Researcher: The target is a YqcC-like domain-containing protein from Shewanella: MRTVNAREKLLALETELAKQGLLSTVAPTEQALASTTPFACDVMPFEQWLQFIFLPKMHYLIDNQMPLPTAISIAPMAEHVWAANIEYKRVIQLLTELDALLSHAP

The starting antibody Fv, with heavy (HC) and light (LC) chains each numbered sequentially, is: VH: QVQLQQSGPRLVRPSQTLSLTCAISGDSVSNTDEDWNWIRQSPSRGLEWLGYTYYSGSWNNDYAVSVKSRITVNPDTSRNQFTLQLNSVTPEDTALYYCARKRYYTPYFYWGQGTLVTVSS VL: QSALTQPASVSGSPGQSITISCTGTSSDIDLIERVSWYQQHPDKAPKVLLYYYRNRPSGVSSRFSGSKSGNTASLTISGLQAEDQADYHCSSRLPLNRFVFGGGTKLTVL

Modelled complex:
Amino acid sequence: MRTVNAREKLLALETELAKQGLLSTVAPTEQALASTTPFACDVMPFEQWLQFIFLPKMHYLIDNQMPLPTAISIAPMAEHVWAANIEYKRVIQLLTELDALLSHAP
Amino acid sequence: QVQLQQSGPRLVRPSQTLSLTCAISGDSVSNTDEDWNWIRQSPSRGLEWLGYTYYSGSWNNDYAVSVKSRITVNPDTSRNQFTLQLNSVTPEDTALYYCARKRYYTPYFYWGQGTLVTVSS
Amino acid sequence: QSALTQPASVSGSPGQSITISCTGTSSDIDLIERVSWYQQHPDKAPKVLLYYYRNRPSGVSSRFSGSKSGNTASLTISGLQAEDQADYHCSSRLPLNRFVFGGGTKLTVL
């Protein structure tokens, strides 16, 4: 089932982000969290957008049985931002798999 | 910036309906990023989540199993508020009632001021 | 009978560090992952300290920190101050987006 597979992929992504030291214990300001710029790139690092905006939104959608996005492309941004960071290859792979999973909509 | 202002009667007789209102300013009750909750607190039961309403193309609700048969949480978009109705109350429903907002990206409760409701004859 | 269990009380002296525990069932470790902590002074509404067991909202003092081990989330308050005397509550999300609270912990600053 697509939502079960999506949850599993999100949890794997969270585990890998923690493993790579990319998670923060300090949340962005309310002003930063309200950014309308794609990936909030004007106010926070990409990994913080993942941690504090994207992942919470996806879990919220799954928990409330709401439709998951079907036209999402996160992996290209990750490849751009982390082009020089070969240590984040597993994170990028998980994002690529997530993009593919969600783009195969009903 | 968001503020929650509660109102409603503070004394309710047994078997009647407890009704409380939470007015929202600085945000919209129909904001799809948010859930609008009721939580109560009593010395014997502590904090107890009761239920919520939220908008996602339509209005949706969910309620704690313990009160599901007696509770309704309703939005009112024209007044930008939401209400709690708890039917057939008993003295065990005496508590301090809070409305609370929860957002998906900061998934913790932001609480109103609380309303002490006493259920007695 | 809450799914989350807290000690009824803890105490500490000014300047010390104390820890308050919030224990879930051993079969649901995701419950602890989603723990939020609230501070409640007498006659006041609860105010969030932490969410996702360790994330501190902007404006919350770094004296409050969170950790987890097994089925237990822990709130640590370092450099205790008199104003830390309050009730502390943990909460978490159950399946289907429902919520549960621990029984609360009264912190006394001696």
């Amino acid at each position: 089932m697509r939502t079960v597979n999506a949850r599993e992929k999100l949890l794997a992504l969270e585990t890998e982000l923690a493993k790579q030291g990319l998670l923060s214990t300090v949340a962005p300001t309310e002003q930063a969290l309200a950014s309308t710029t794609p990936f909030a790139c004007d106010v926070m690092p990409f990994e913080q957008w993942l941690q504090f905006i994207f992942l919470p939104k996806m879990h919220y959608l799954i928990d409330n049985q709401m439709p998951l996005p079907t036209a999402i492309s996160i992996a290209p941004m990750a490849e751009h931002v982390w082009a020089a960071n070969i240590e984040y290859k597993r994170v990028i792979q998980l994002l690529t798999e997530l993009d593919a999973l969600l783009s195969h909509a009903p | 910036q968001v503020q929650l202002q509660q109102s409603g009667p503070r004394l309710v007789r047994p078997s009647q309906t407890l009704s409380l209102t939470c007015a929202i300013s600085g945000d919209s009750v129909s904001n799809t990023d948010e859930d609008w909750n009721w939580i109560r607190q009593s010395p014997s039961r502590g904090l107890e989540w009761l239920g919520y309403t939220y908008y996602s193309g339509s209005w949706n609700n969910d309620y704690a199993v313990s009160v599901k048969s007696r509770i309704t949480v309703n939005p009112d978009t024209s007044r930008n508020q939401f209400t709690l109705q708890l039917n057939s109350v008993t003295p065990e429903d005496t508590a301090l009632y809070y409305c609370a907002r929860k957002r998906y990206y900061t998934p913790y409760f932001y609480w109103g001021q609380g309303t002490l409701v006493t259920v007695s004859s | 009978q809450s799914a989350l269990t807290q000690p009824a009380s803890v105490s500490g002296s000014p300047g010390q560090s104390i820890t308050i525990s919030c224990t879930g069932t051993s079969s649901d470790i995701d419950l602890i992952e989603r723990v939020s902590w609230y501070q409640q002074h007498p006659d006041k509404a609860p105010k969030v300290l932490l969410y996702y067991y360790r994330n501190r909202p902007s404006g919350v003092s770094s004296r409050f920190s969170g950790s987890k081990s097994g089925n237990t989330a822990s709130l640590t308050i370092s450099g205790l101050q008199a104003e830390d005397q309050a009730d502390y509550h943990c909460s978490s999300r159950l399946p289907l987006n429902r919520f549960v609270f621990g029984g609360g912990t009264k912190l006394t600053v001696l």

Modeller: Every structure and binding verdict here is a prediction from a modelled interface, not a measurement.

Researcher: Take HC D33P with LC R56A. HC D33 forms a salt bridge with target K57, and LC R56 pairs backbone to backbone with target T25 and A27. Is this variant a poorer binder than the start?

Modeller: Yes, it is predicted to be far poorer, so the start remains the working design. No reliable pose emerges. Proline removes a charge and constrains the loop, which may matter, but neither mutation is isolated.

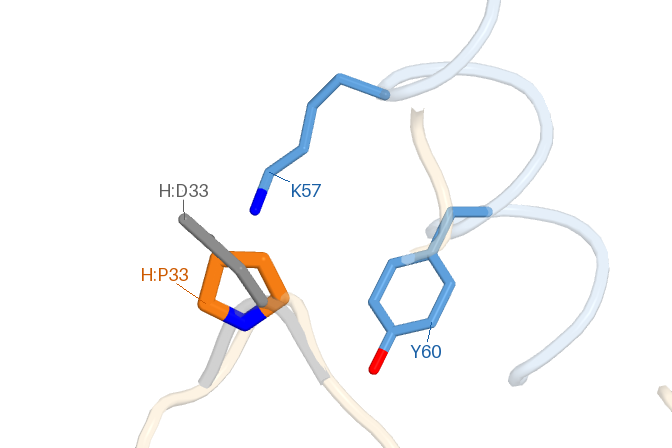
HC D33P near target K57 and Y60, with the variant laid onto the earlier pose, the old side chain gray, the new one orange and target residues blue. Here and below, any dashes link polar atoms that lie close in one sampled model; only those that persist from model to model count as bonds in the text.

Researcher: HC T106 grazes target E30 and L33, and LC N55 rests against target F52. Would I regret ordering HC T106N with LC N55Y?

Modeller: Probably; predicted binding gets worse, and the pair is dropped. The model cannot place this variant with confidence. Tyrosine might be too bulky, or asparagine might suit its surroundings poorly.

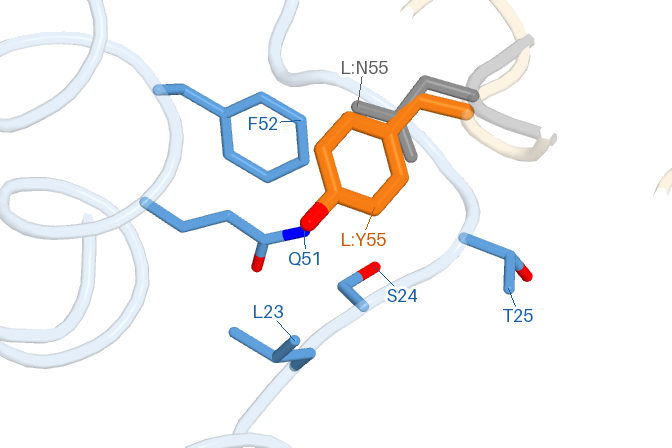
LC N55Y near target T25, Q51 and F52.

Researcher: Characterise the effect of LC D30R/N55I on binding. LC D30 has no lasting contact, while LC N55 still lies against target F52.

Modeller: Favourable: predicted binding improves, and this becomes the working design. LC I55 nestles against target T25, A27 and F52. LC R30 sits near the similarly charged target R7, and HC D35 loses its hydrogen bond to target Y60. Better hydrophobic packing plausibly outweighs those costs, though the mutations' contributions cannot be separated.

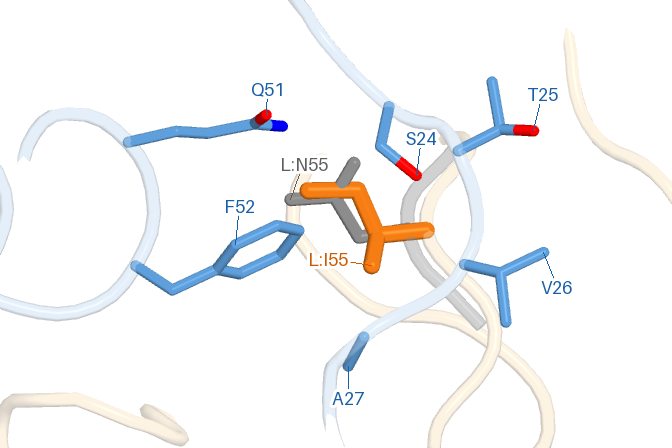
LC N55I among target T25, A27 and F52.

Researcher: HC Y104 lies against target P56, K57 and Y60. True or false: with HC Y104D, the antibody no longer binds as well as the working design.

Modeller: False; it is expected to bind about as well, and is not adopted. HC D104 keeps contact with target Y60 and takes over the target K57 salt bridge from HC D33. HC Y105 moves from target L33 onto P56, K57 and Y60, perhaps standing in for the missing ring.

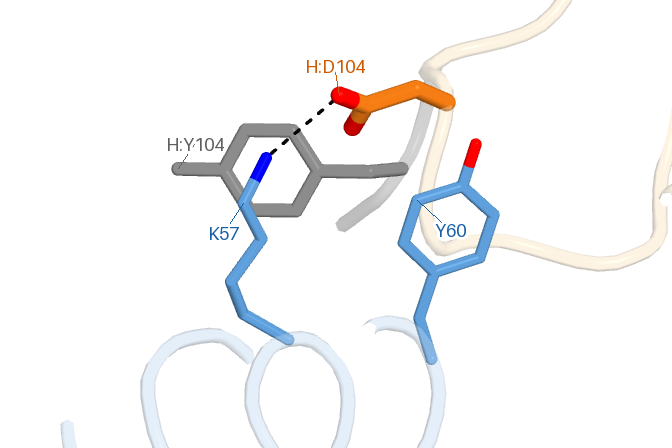
HC Y104D beside target K57 and Y60, with the old binder laid onto the new pose.

Researcher: LC L96 only brushes target Q65. Determine whether binding rises after LC L96F.

Modeller: No, predicted binding stays flat, so leucine remains. Phenylalanine finds no consistent partner, suggesting that extra hydrophobic surface has little to cover here.

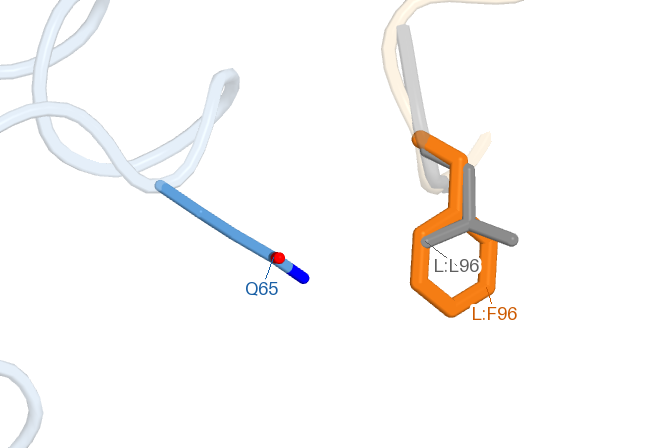
LC L96F with target Q65.

Researcher: Now combine HC Y104D with LC R54N. The tyrosine contacts target P56, K57 and Y60, and the arginine leans on target T25. Is this a poorer binder?

Modeller: Yes, a far poorer one in the prediction, and it is discarded. There is no dependable pose to inspect. Since HC Y104D alone is tolerated, suspicion falls on LC R54N or the combination; the shorter asparagine may not reach target T25.

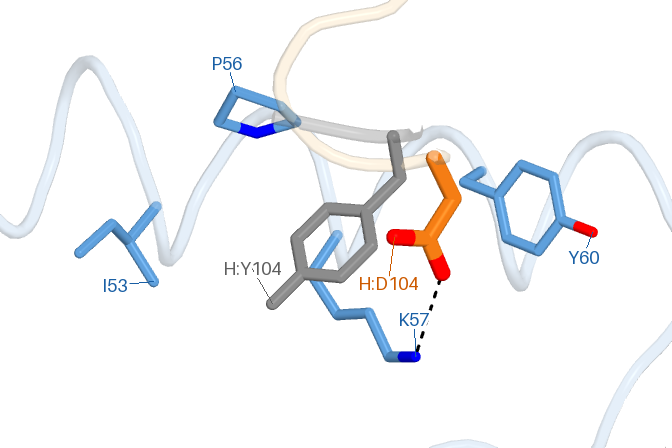
HC Y104D with target I53, P56, K57 and Y60.

Researcher: HC T32 skims target Y60, and HC S56 sits against target M66. Is HC T32F/S56W something I'd regret ordering?

Modeller: Probably; modelled binding gets much worse, so neither is kept. Two large rings replacing small side chains could crowd the interface, but the pose is too uncertain to show a cause.

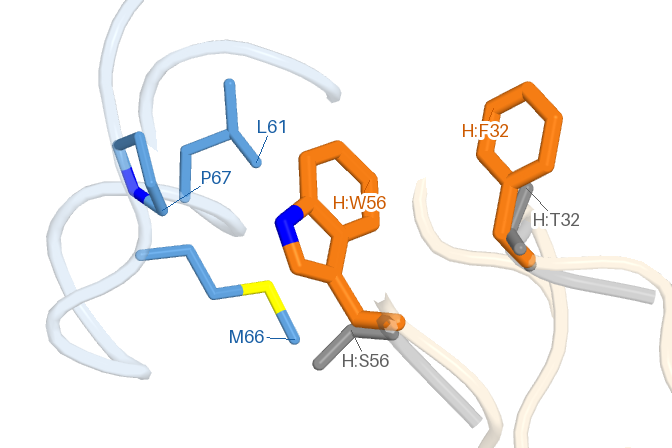
HC T32F/S56W near target L61, M66 and P67.

Researcher: LC R56 makes main-chain hydrogen bonds with target T25 and A27. Characterise the effect of LC R56H.

Modeller: Neutral: computed binding is essentially unaltered, and arginine stays. Histidine preserves those bonds and adds one to the target T25 backbone, while LC S58 loses contact with target T29. Backbone pairing probably depends little on this side chain.

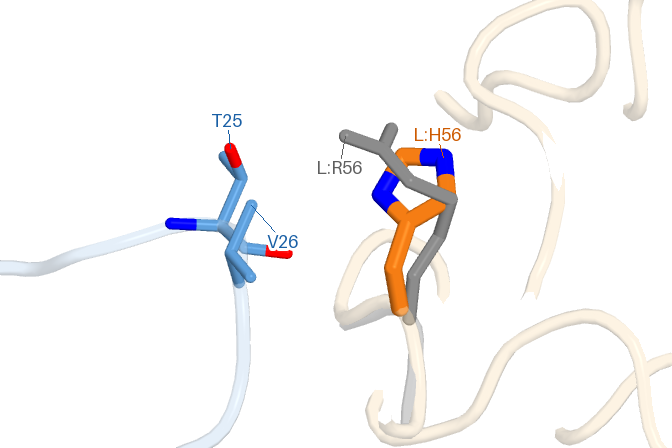
LC R56H beside target T25 and V26.

Researcher: HC T106 makes only glancing contact with target E30 and L33. True or false: with HC T106L, the antibody no longer binds as well.

Modeller: False; it is predicted to bind far better, and becomes the working design. HC L106 settles against target P56, HC Y105 gains target P56 and K57, and HC R103 gains target L33. HC D33 loses its salt bridge, HC S56 leaves target M66, and HC Y104 leaves target P56. Leucine likely suits the nonpolar proline ring better than threonine does, helping to reseat CDR-H3.

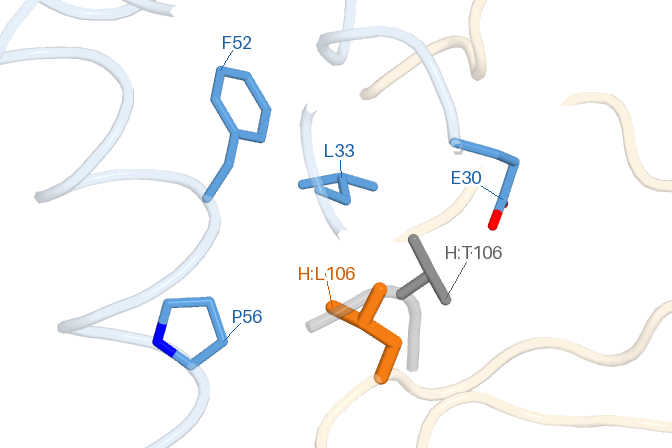
HC T106L among target E30, L33, F52 and P56.

Researcher: HC Y105 now spans target P56, K57 and Y60. Determine whether binding rises after HC Y105N.

Modeller: No, predicted binding falls sharply, so tyrosine stays. Asparagine keeps target P56 and hydrogen-bonds to the target F52 backbone, but HC R103 and Y108 both lose their hold on target E30. The ring seems to provide broad packing and to position the surrounding loop.

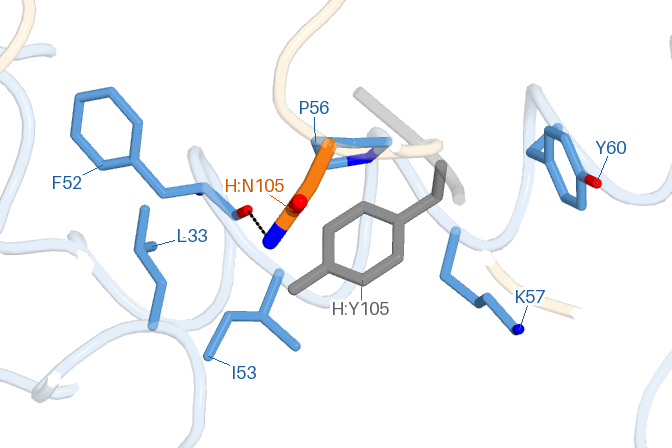
HC Y105N with target F52, P56, K57 and Y60.

Researcher: HC Y104 rests on target Y60, and LC L96 has a backbone hydrogen bond with target N64. Does HC Y104T with LC L96K make a poorer binder?

Modeller: Yes, a poorer one by prediction, and it is set aside. Both contacts survive, so they do not explain the decline, and neither mutation can be singled out.

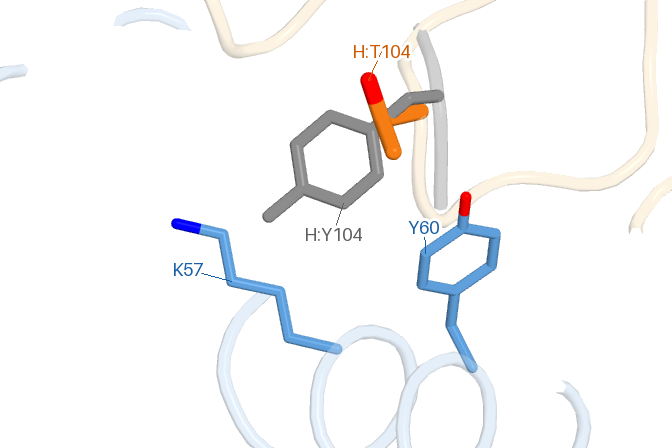
HC Y104T beside target K57 and Y60.

Researcher: LC R56 pairs with the backbone of target T25 and A27, and LC S58 touches target T29. Would I regret ordering LC R56S/S58Y?

Modeller: Not really; expected binding is about unchanged, and the working design stands. Serine maintains the pairing, again suggesting that the main chain does the work. Tyrosine still meets target T29 without finding further partners.

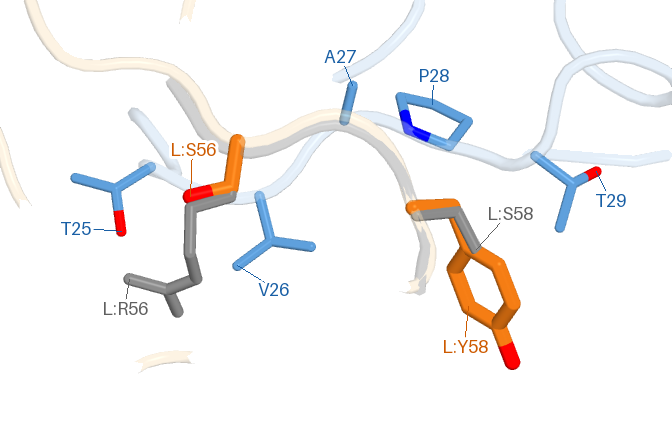
LC R56S/S58Y along target T25, A27 and T29.

Researcher: Characterise HC Y105W with LC R93Q. The tyrosine covers target P56, K57 and Y60, and the arginine forms a salt bridge with target D63.

Modeller: Unfavourable: modelled binding suffers, and both are left out. Tryptophan retains target P56 and K57 but not Y60, while glutamine loses the salt bridge and merely grazes target Y60. Either the altered ring fit or the missing charge could be responsible.

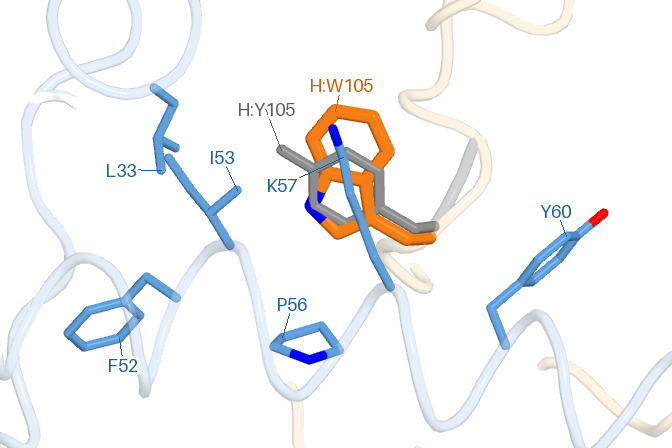
HC Y105W near target P56, K57 and Y60.

Researcher: HC Y108 hydrogen-bonds to target E30, and LC S58 lies against target T29. True or false: with HC Y108L and LC S58K, the antibody no longer binds as well.

Modeller: True, it is predicted to bind much less well, and is not retained. Lysine still touches target T29, but leucine has no stable contact. Losing the hydroxyl that bonds to target E30 is a plausible cause, although lysine may contribute.

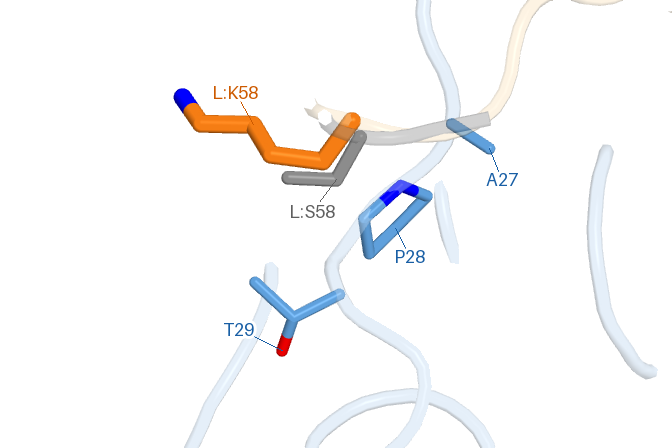
LC S58K beside target A27, P28 and T29.

Researcher: HC R103 forms a salt bridge with target E30 and leans on target L33. Determine whether binding rises after HC R103S.

Modeller: No, computed binding falls steeply, so arginine stays. Serine makes neither contact, and HC Y105 slips from target P56, K57 and Y60 onto L33. Arginine's charge and reach apparently anchor the loop.

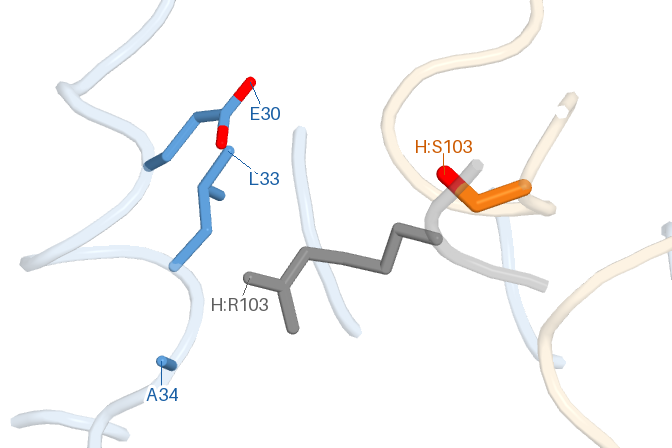
HC R103S with target E30, L33 and A34.

Researcher: HC E34 has no regular partner on the target, and LC R34 currently forms a salt bridge with target D63. Is HC E34F with LC R34Y a poorer binder?

Modeller: No, it is predicted to be a better one, and becomes the working design. LC Y34 both hydrogen-bonds to target D63 and lies against it, though HC Y110 lets go of target E30. Tyrosine may satisfy the aspartate while putting less positive charge near target R7. HC F34 makes no steady contact, but could help indirectly.

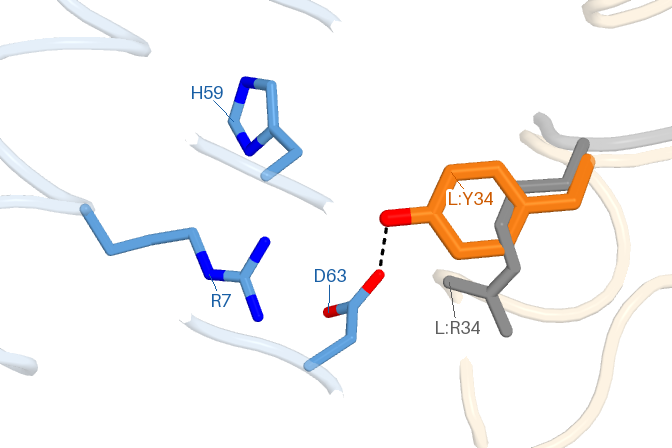
LC R34Y among target R7, H59 and D63.

Researcher: LC P95 brushes target D63 and N64, while LC N97 touches target Y60 and has a backbone hydrogen bond with target N64. Would I regret ordering LC P95R/N97G?

Modeller: Not really; predicted binding is much the same, and the pair is not carried forward. Arginine stays peripheral, and glycine gives up target Y60 but keeps the backbone bond, which may be the more useful contact.

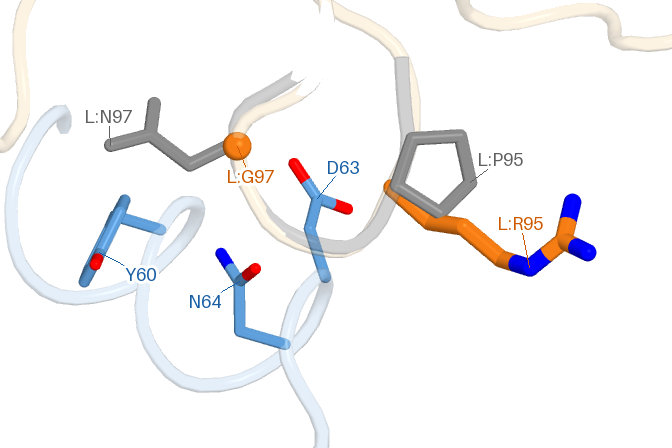
LC P95R/N97G near target Y60, D63 and N64.

Researcher: Characterise HC Y104D with LC L96N. The tyrosine sits on target Y60, and the leucine has a backbone hydrogen bond with target N64.

Modeller: Neutral: modelled binding is about level, so the working design holds. LC N96 preserves the bond, HC D104 only skims target Y60, and HC L106 loses its packing against target P56. The contacts do not explain why those losses cost so little.

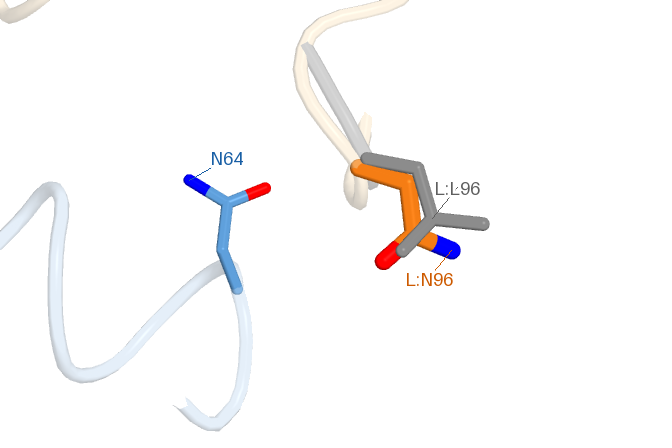
LC L96N beside target N64.

Researcher: Which design ranks highest overall?

Modeller: The one carrying HC E34F/T106L and LC D30R/R34Y/N55I, which has a confidently modelled interface and is predicted to bind far better than the start: VH: QVQLQQSGPRLVRPSQTLSLTCAISGDSVSNTDFDWNWIRQSPSRGLEWLGYTYYSGSWNNDYAVSVKSRITVNPDTSRNQFTLQLNSVTPEDTALYYCARKRYYLPYFYWGQGTLVTVSS VL: QSALTQPASVSGSPGQSITISCTGTSSDIRLIEYVSWYQQHPDKAPKVLLYYYRIRPSGVSSRFSGSKSGNTASLTISGLQAEDQADYHCSSRLPLNRFVFGGGTKLTVL

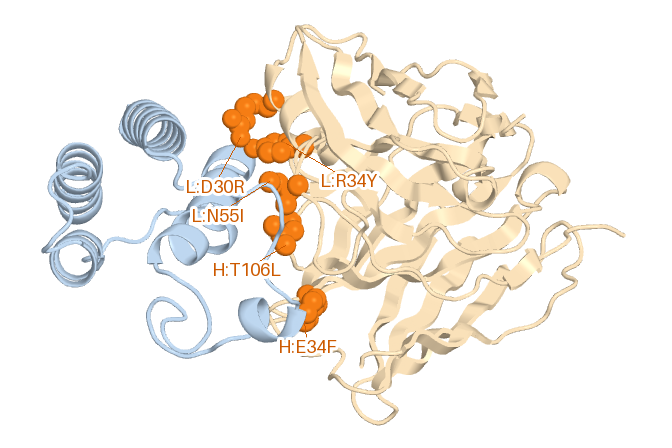
The whole final complex, with the target pale blue, the binder pale orange and side chains that differ from the start as orange spheres.

Researcher: What does this target want from a binder?

Modeller: The predictions favour a CDR-H3 with arginine at HC 103 for target E30 and L33, tyrosine at HC 105 across target P56, K57 and Y60, and leucine at HC 106 beside target P56. Single mutations support each choice.

On the less direct evidence of paired mutations, they also favour tyrosine at HC 108 for target E30, isoleucine at LC 55 against target T25, A27 and F52, and tyrosine at LC 34 with arginine at LC 93 around target D63. LC 56, 96 and 97 contribute backbone bonds and tolerate some substitutions, though not every variant there holds up.

They argue against short polar replacements at HC 103 or 105 and, more tentatively, against shortening LC R54, placing proline at HC 33, or putting large rings at both HC 32 and 56.